Side-chain swaps in a minibinder against methylated DNA-protein cysteine methyltransferase

An isoleucine on a surface helix marks this site on methylated DNA-protein cysteine methyltransferase. It belongs to a hydrophobic patch that shares the site with several lysines and a few acidic residues. The binder is a helical miniprotein of 69 residues. All structures and binding effects described here are predicted by computation, and none is measured in a laboratory.

Target sequence: MANEDKKDFNAMLNNPKDMPKFQKVTDPGTIEKYGGDAMYFAPPADYDQIMRQVPFGKVTTVGDIREFLAKESGGDFTEPITAGIFVSIAAWASEQRETDKTPYWRTLKAGGELNPKYPGGVEAQKEKLEAEGHTITARGRKNLRYYVRDYEDALFPLKWE

Starting binder sequence: QEVKISPRTLRRAGPLLEVLENLAEDFEDDPDITVESLLEYADDADDDETKDATILLAALVQERRRRRQ

Co-folded model of the target and the binder:
Amino acid sequence: MANEDKKDFNAMLNNPKDMPKFQKVTDPGTIEKYGGDAMYFAPPADYDQIMRQVPFGKVTTVGDIREFLAKESGGDFTEPITAGIFVSIAAWASEQRETDKTPYWRTLKAGGELNPKYPGGVEAQKEKLEAEGHTITARGRKNLRYYVRDYEDALFPLKWE
Amino acid sequence: QEVKISPRTLRRAGPLLEVLENLAEDFEDDPDITVESLLEYADDADDDETKDATILLAALVQERRRRRQ
Repeated sequence: MANEDKKDFNAMLNNPKDMPKFQKVTDPGTIEKYGGDAMYFAPPADYDQIMRQVPFGKVTTVGDIREFLAKESGGDFTEPITAGIFVSIAAWASEQRETDKTPYWRTLKAGGELNPKYPGGVEAQKEKLEAEGHTITARGRKNLRYYVRDYEDALFPLKWE
Repeated sequence: QEVKISPRTLRRAGPLLEVLENLAEDFEDDPDITVESLLEYADDADDDETKDATILLAALVQERRRRRQ
């Protein structure tokens, strides 16, 4: 692979992509689902900043980050599509830095599931989480999915300082 | 390769079309966001609504990039 093909995830992380912003949702079903019409969009750097809060031995989820952002912005919900993308960008950007690491392995998918898109895949994330005292369980047969056992007991209460 | 949009996907993601079109505009010129990567994110989505919305986003990015050729 030529060096020119290498992505610059730190540039992606620091590109706000016209965010933060609100967009009013008009679909009645969507409004009912989320309890309001104010959809919040946070830039990649905001996800990274929140992910950095999670200390050794604790975890968070993308859903908890989304809920936190919605509450802090005054919105009704944070849209989920860019949330997954921007968390992944933050993880890969951390691997491209020599210092100032983001402990991205502590940010889980729904239900405490490990994220196969993180650097090194689920195996690397599992190793990091086990080193912090977590127990990882596998579900499935051929397409195993990995979860932090009792992850709710290790959830960190997110805050904006 | 062409992103296929099923009637179910369009129905479930359609209410967010304006939002998705705005995101497609934001991503159109981003060389690090590819149609392939968006489809991979859709496969990893936590729920069907997010999956369907991400698939529609990929189609919108693909169409916008095609029109620029």

At the start, binder helix 4 lies against that isoleucine, target Ile81. Binder helix 2 covers target Met39, Phe41 and Thr82, while helix 3 reaches target Ile85, Lys109 and Lys117. Each variant applies script-chosen swaps to the incumbent, meaning the best binder so far, and is judged against it.

Following L23A, this binder is predicted to bind the target far less tightly. Binder Leu23, in helix 2, rests against target Phe41 and Thr82, and with alanine there the binder has no reliable placement on the target. A methyl group probably cannot fill the space that leucine occupies beside the aromatic ring. The starting design remains the incumbent.

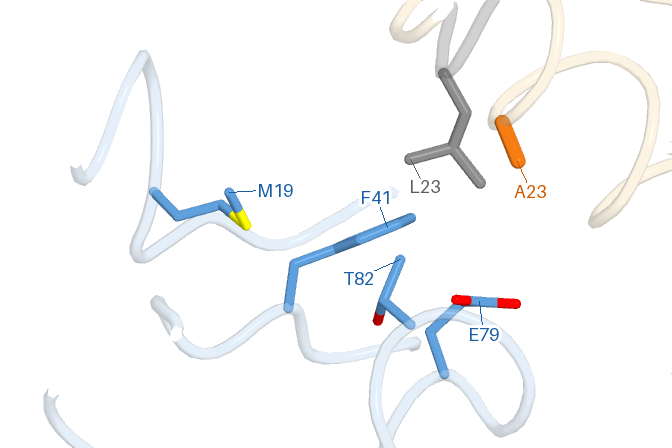
L23A beside target Met19, Phe41, Glu79 and Thr82, with the old side chain in gray, the new one in orange and target residues in blue. Throughout, dashed lines are the polar contacts of just the one model drawn; some don't hold up in repeat predictions, and the text doesn't count them.

According to the structural model, Y41H leaves binding essentially unaffected. Binder Tyr41, in helix 3, lies against target Ile85 and Ser88, and histidine keeps only the Ile85 contact. A smaller polar ring seems adequate here, but it offers no advantage and is not kept.

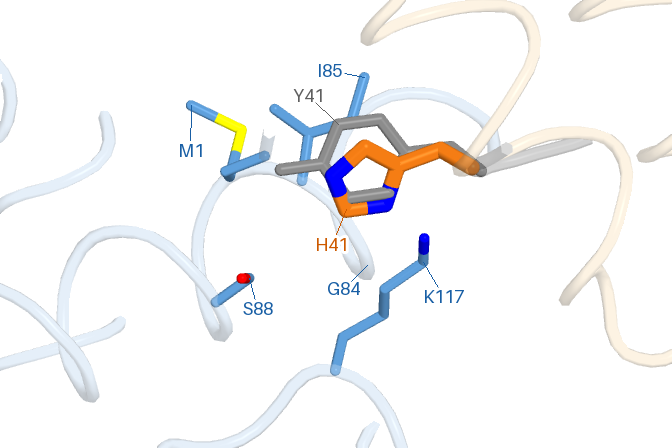
Y41H with target Ile85, Ser88 and nearby residues.

Engineered into the incumbent, the E18D swap is expected to roughly preserve binding. Binder Glu18, in helix 2, only grazes target Gln23, as does aspartate. Shortening the side chain while keeping its charge apparently changes little in this pose, and glutamate stays.

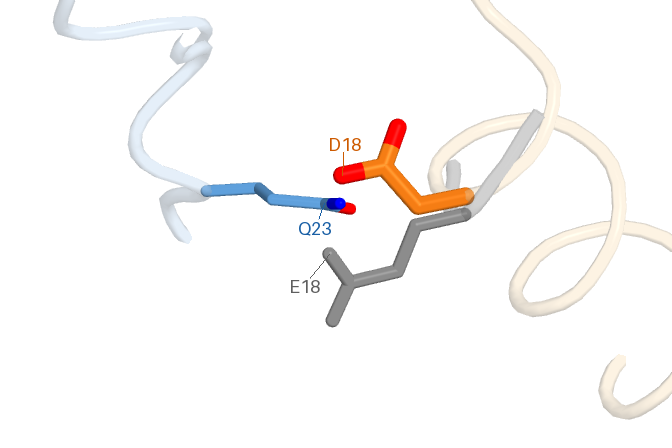
E18D near target Gln23.

What is modeled in this case is Y41F, and it appears to impair binding. Where binder Tyr41 meets target Ile85 and Ser88, phenylalanine leaves the whole pose uncertain. The swap removes only a hydroxyl group. Since histidine is tolerated, the position may need some polar character more than it needs a large ring. The swap is dropped.

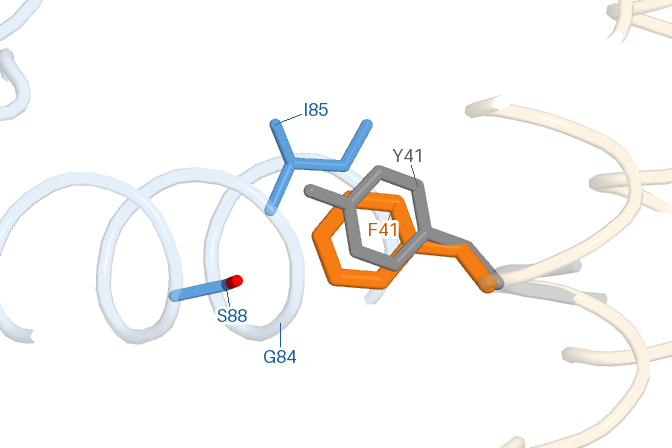
Y41F with target Gly84, Ile85 and Ser88.

Following D26I, the binder is predicted to hold the target far more tightly. Binder Asp26, in helix 2, forms a salt bridge with target Lys21 but also sits close to the negative charge of target Asp18. Isoleucine gives up both and leans on target Lys17, which suggests that the repulsion costs more than the bridge earns. Farther away, binder Pro15 leaves target Asp27 for a backbone hydrogen bond to target Thr30, and binder Leu16 and Glu18 settle against target Tyr34 and Val25, respectively. This variant becomes the incumbent.

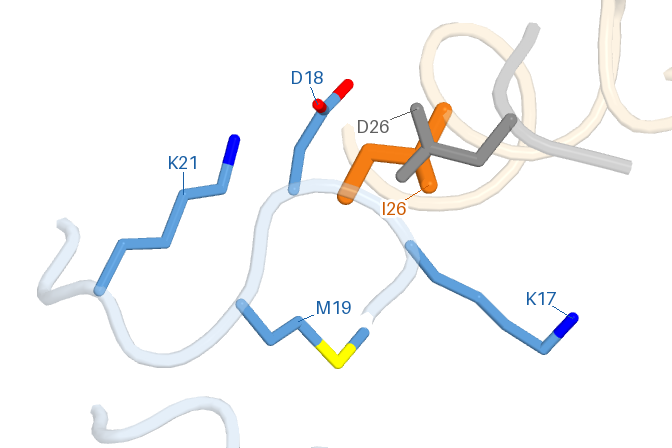
D26I among target Lys17, Asp18, Met19 and Lys21.

In the structural model, A53I greatly decreases binding. Binder Ala53, in helix 4, sits against target Ile81. Isoleucine keeps that contact, but binder Leu16 loses target Tyr34 and binder Glu18 loses a hydrogen bond to the backbone of target Asp27. The branched side chain may act as a wedge in an already close fit. Alanine is retained.

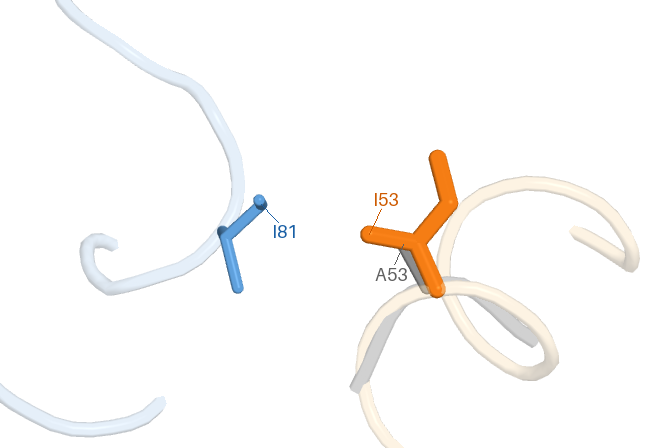
A53I beside target Ile81.

Built into the incumbent together, V19K and D44P are predicted to loosen binding severely. Binder Val19, in helix 2, contacts target Met39, and lysine keeps this while adding a salt bridge to target Glu79. Binder Asp44, in helix 3, lies against target Lys117, whereas proline, which tends to disrupt helices, finds no lasting partner. The pose shifts, bringing binder Phe27 onto target Ile85 and breaking the contacts with target Val25, Thr30 and Tyr34. Either swap could be responsible, and neither is kept despite the new salt bridge.

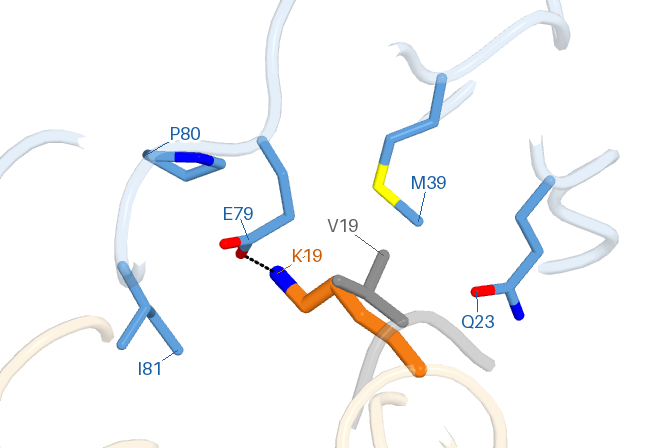
V19K with target Gln23, Met39, Glu79, Pro80 and Ile81.

The swap modeled here is D44N, and it appears to enhance binding. Like aspartate, binder Asn44 lies against target Lys117, but it also hydrogen-bonds to target Lys109 and Asn115, with a further bond from its backbone to Lys109. An amide can both donate and accept hydrogen bonds, which probably suits this target loop. Elsewhere, binder Leu16 reaches target Ile81, the backbone of binder Glu18 bonds to target Gln23 as binder Asn22 leaves it, and binder Glu40 nears the like-charged target Glu4. The incumbent now carries D26I and D44N.

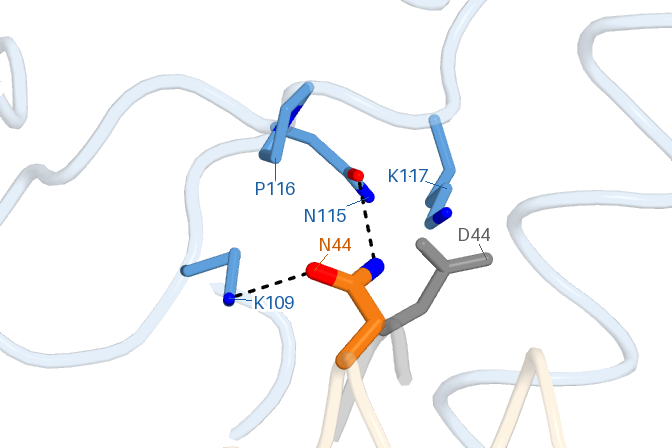
D44N with target Lys109, Asn115, Pro116 and Lys117.

With F27Q, this binder is expected to bind far less tightly. Binder Phe27, in helix 2, nestles against target Thr82 and Phe86, and the glutamine variant yields no dependable complex. A flexible polar amide is probably a poor substitute for an aromatic ring on this largely hydrophobic surface. Phenylalanine stays.

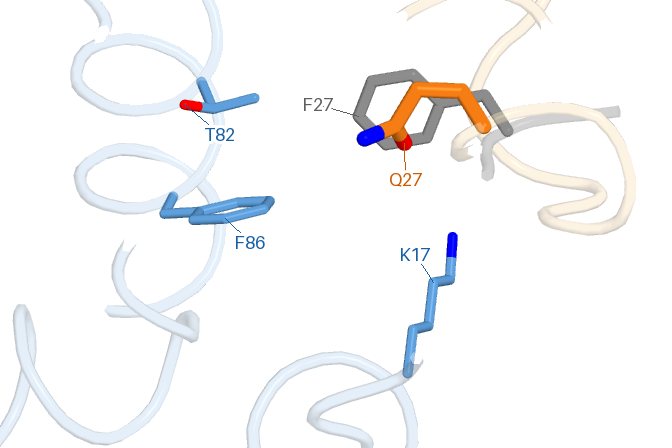
F27Q with target Lys17, Thr82 and Phe86.

According to the model, I33K with L57F sharply decreases binding. Binder Ile33, in a loop, only brushes target Met12, and binder Leu57, in helix 4, is just within reach of target Ile81. After the swaps, the binder cannot be placed with confidence. Such light contacts do not explain the loss, though either residue might support the binder's own fold. The pair is discarded.

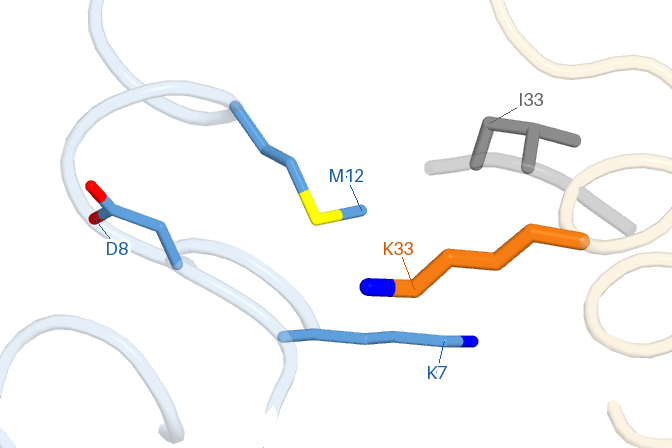
I33K, laid onto the earlier design's pose, near target Lys7, Asp8 and Met12.

Introduced into the incumbent, P15S is predicted to keep binding about level. Binder Pro15, in the loop before helix 2, touches target Thr30 and hydrogen-bonds to it through the backbone. Serine does both as well, so the proline ring seems dispensable. Binder Val19 gains contact with target Ile81, while binder Glu49 loses a hydrogen bond to target Tyr34. The incumbent stands.

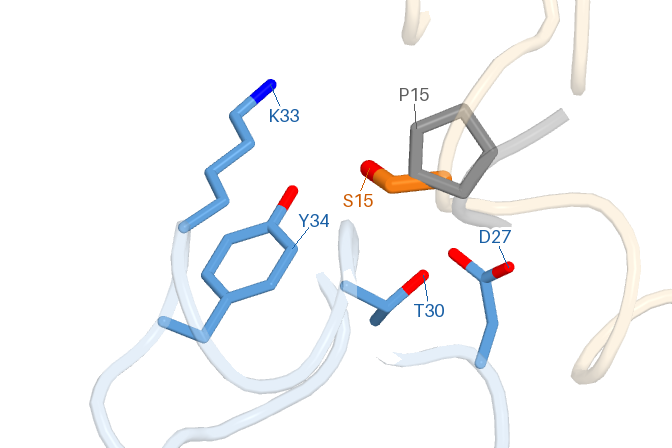
P15S with target Asp27, Thr30, Lys33 and Tyr34.

What is modeled next is S37N with Y41S, and the pair appears to leave binding much the same. In helix 3, binder Ser37 hardly reaches target Lys7, whereas asparagine hydrogen-bonds to it. Serine at binder position 41 still contacts target Ile85. Binder Thr50 and Thr54 gain contacts with target Pro80 and Ile81, and binder Glu40 moves clear of target Glu4. The result fits a preference for polar groups at position 41, although one swap could be offsetting the other. Neither is carried forward.

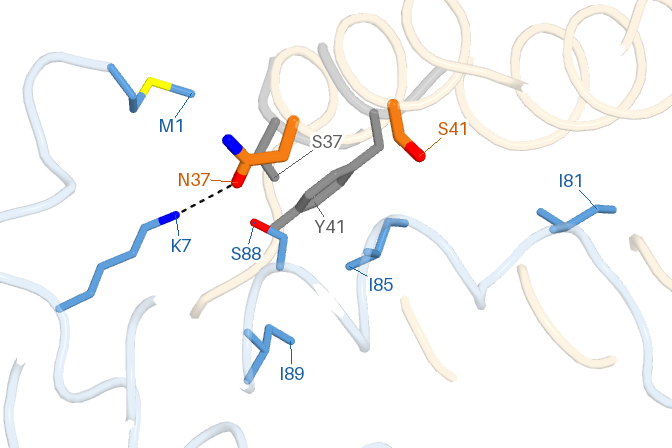
Y41S and S37N with target Lys7, Ile85, Ser88 and nearby residues.

Following A45R, the binder is predicted to bind much more weakly. Binder Ala45, in the loop after helix 3, makes only glancing contact with target Lys109, and arginine leaves no trustworthy pose. A long, positive side chain may lack room here or be repelled by the target's nearby lysines. Alanine remains.

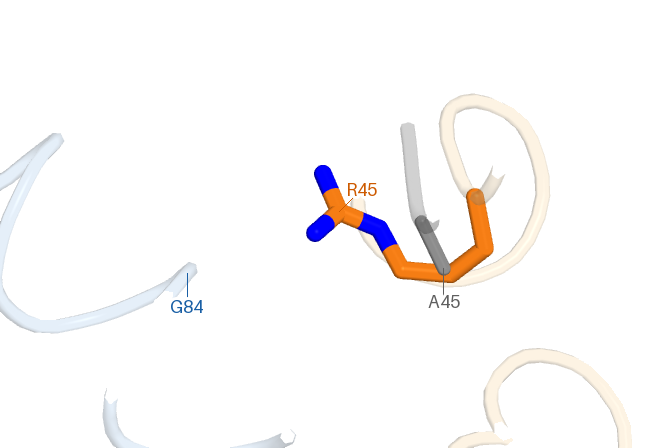
A45R near target Gly84.

The structural model has S37A with D46S decreasing binding by a wide margin. Alanine loses the faint contact between binder Ser37 and target Lys7. Binder Asp46, in a loop, fits against target Lys109 and Ala110 and hydrogen-bonds to the Ala110 backbone, while serine only skims both. Binder Leu16 and Glu49 also lose target Ile81 and Tyr34, respectively. The lost aspartate contacts offer a plausible explanation, but the two swaps are not tested apart. Both are dropped.

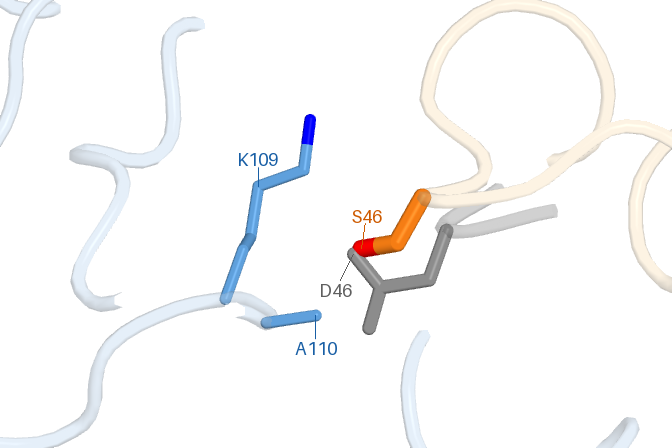
D46S with target Lys109 and Ala110.

Engineered into the incumbent, A53F loosens predicted binding. Phenylalanine contacts target Ile81, as binder Ala53 does, and binder Tyr41 gains target Ser88, but binder Leu16 comes away from target Tyr34, Pro80 and Ile81. Both larger residues tried at position 53 thus disturb other contacts. The ring costs less than isoleucine, so shape probably matters along with size. The incumbent keeps alanine.

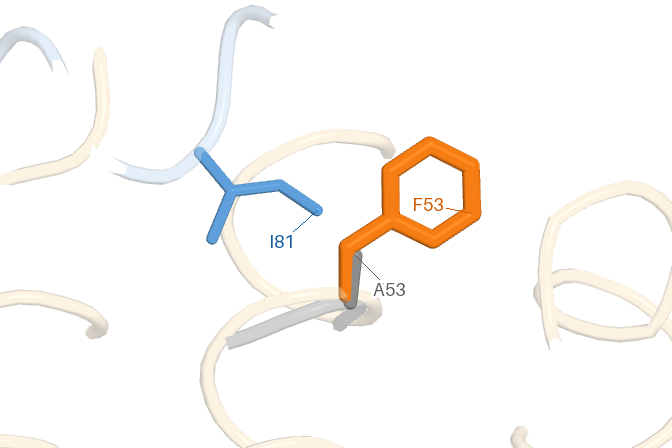
A53F beside target Ile81.

The modeled variant here combines E40K and L57V, and it appears to impair binding heavily. Replacing binder Glu40, in helix 3, removes a like-charge pairing with target Glu4 and leaves a lysine at the fringe of target Lys117. Valine at binder position 57 touches target Ile81 as lightly as leucine does. The binder gains contacts with target Lys7 and Ile85 but loses others with target Asp27, Tyr34 and Phe41. These changes do not single out a cause, and neither swap is adopted.

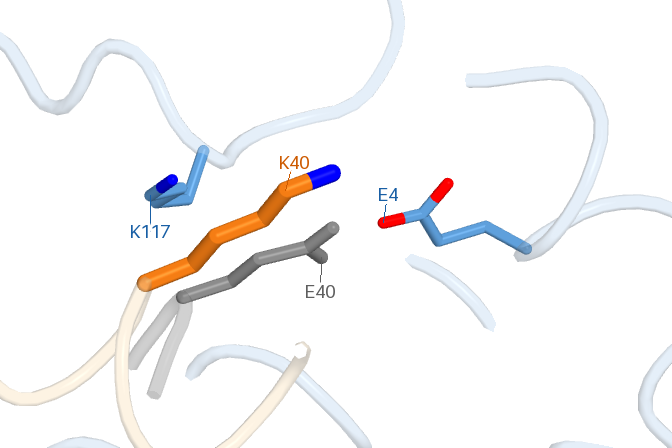
E40K with target Glu4 and Lys117.

After E18T and I33V, this binder is expected to bind far less tightly. In the incumbent, binder Glu18 lies along target Val25 and Thr26 and forms hydrogen bonds with target Gln23, Thr26 and Asp27. Threonine retains only a marginal contact with Gln23, and valine loses the slight reach of binder Ile33 to target Met12. Contacts with target Tyr34, Pro80 and Ile81 also go, and binder Asp46 approaches the like-charged target Glu113. Binder Glu18 is more engaged than in the starting pose, where aspartate is tolerated, but I33V may share the blame. The incumbent is unchanged.

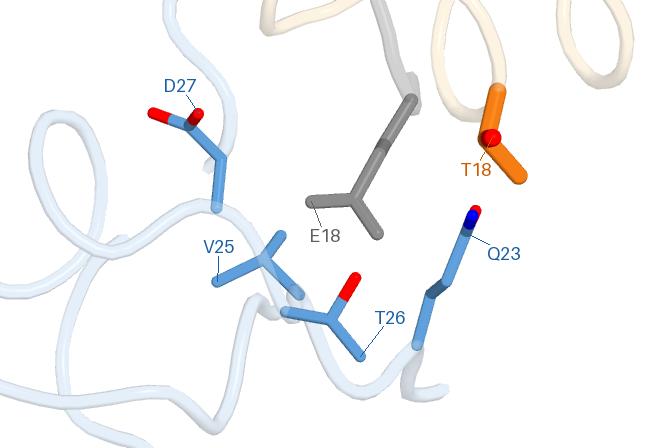
E18T with target Gln23, Val25, Thr26 and Asp27.

According to the structural model, I26Y leaves binding about where it is. Binder Ile26 contacts target Lys17, and tyrosine adds a backbone hydrogen bond to that lysine while extending to target Met19 and Phe86. The binder also gains contacts with target Lys7 and Glu79 but loses its hold on target Tyr34. Gains and losses may cancel, or size at position 26 may matter less than the absence of a negative charge. Tyrosine is not kept.

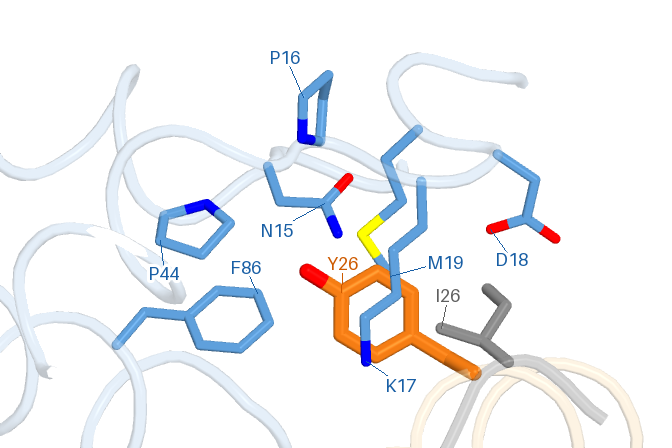
I26Y with target Lys17, Asp18, Met19, Phe86 and nearby residues.

Added to the incumbent, I26T and S37D are predicted to tighten binding. Binder Thr26 keeps isoleucine's contact with target Lys17, and it also touches and hydrogen-bonds to target Asp18. Binder Asp37 turns serine's faint contact with target Lys7 into a salt bridge. Elsewhere, the binder gains contacts with target Lys7, Gln23 and Asp27 and gives up others with target Thr30, Tyr34 and Pro80. Each swap offers a charged target residue a suitable partner, so either or both may contribute. This variant becomes the incumbent.

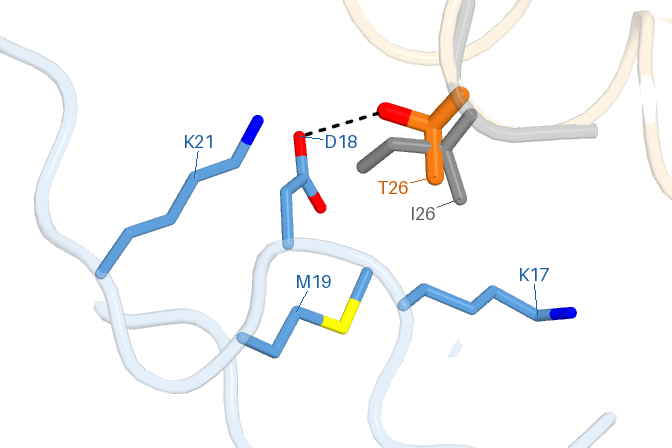
I26T among target Lys17, Asp18, Met19 and Lys21.

That incumbent is the best design overall, differing from the start by D26T, S37D and D44N. It is predicted to bind far better than the starting binder, and its interface is modeled with confidence.

Final binder sequence: QEVKISPRTLRRAGPLLEVLENLAETFEDDPDITVEDLLEYADNADDDETKDATILLAALVQERRRRRQ

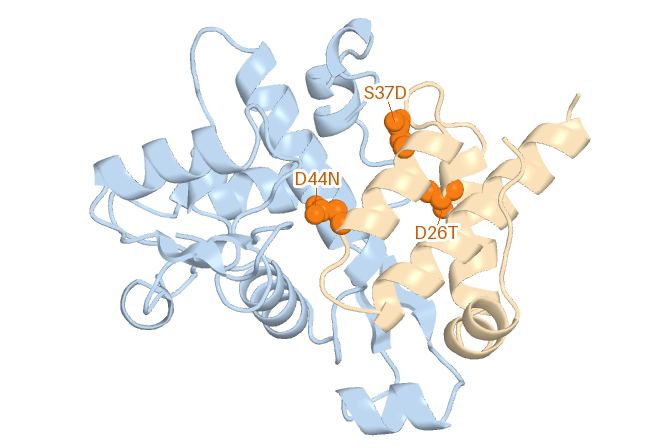
The whole final complex, with the target in pale blue, the binder in pale orange and the side chains that differ from the start as orange spheres.

Against this target, the predictions favor a closely fitted hydrophobic center. They call for large nonpolar side chains at binder positions 23 and 27, with leucine on target Phe41 and phenylalanine on target Thr82 and Phe86. At binder position 53, facing target Ile81, they favor alanine over bulkier residues. Binder position 41, over target Ile85, seems to accept several sizes provided a polar group remains.

Around that center, the predictions favor side chains matched to the local charges and hydrogen-bonding groups. The clearest gains come from an uncharged residue at binder position 26, beside target Asp18, and an amide at position 44, facing target Lys109 and Asn115. Threonine at 26 and aspartate at 37, the latter opposite target Lys7, are favored as a pair. Paired swaps also suggest, less firmly, keeping binder Glu18, Val19, Ile33, Asp46 and Leu57. The changes to avoid, on these predictions, are shrinking binder Leu23, making Phe27 polar, enlarging Ala53, and placing aspartate at 26, phenylalanine at 41 or arginine at 45.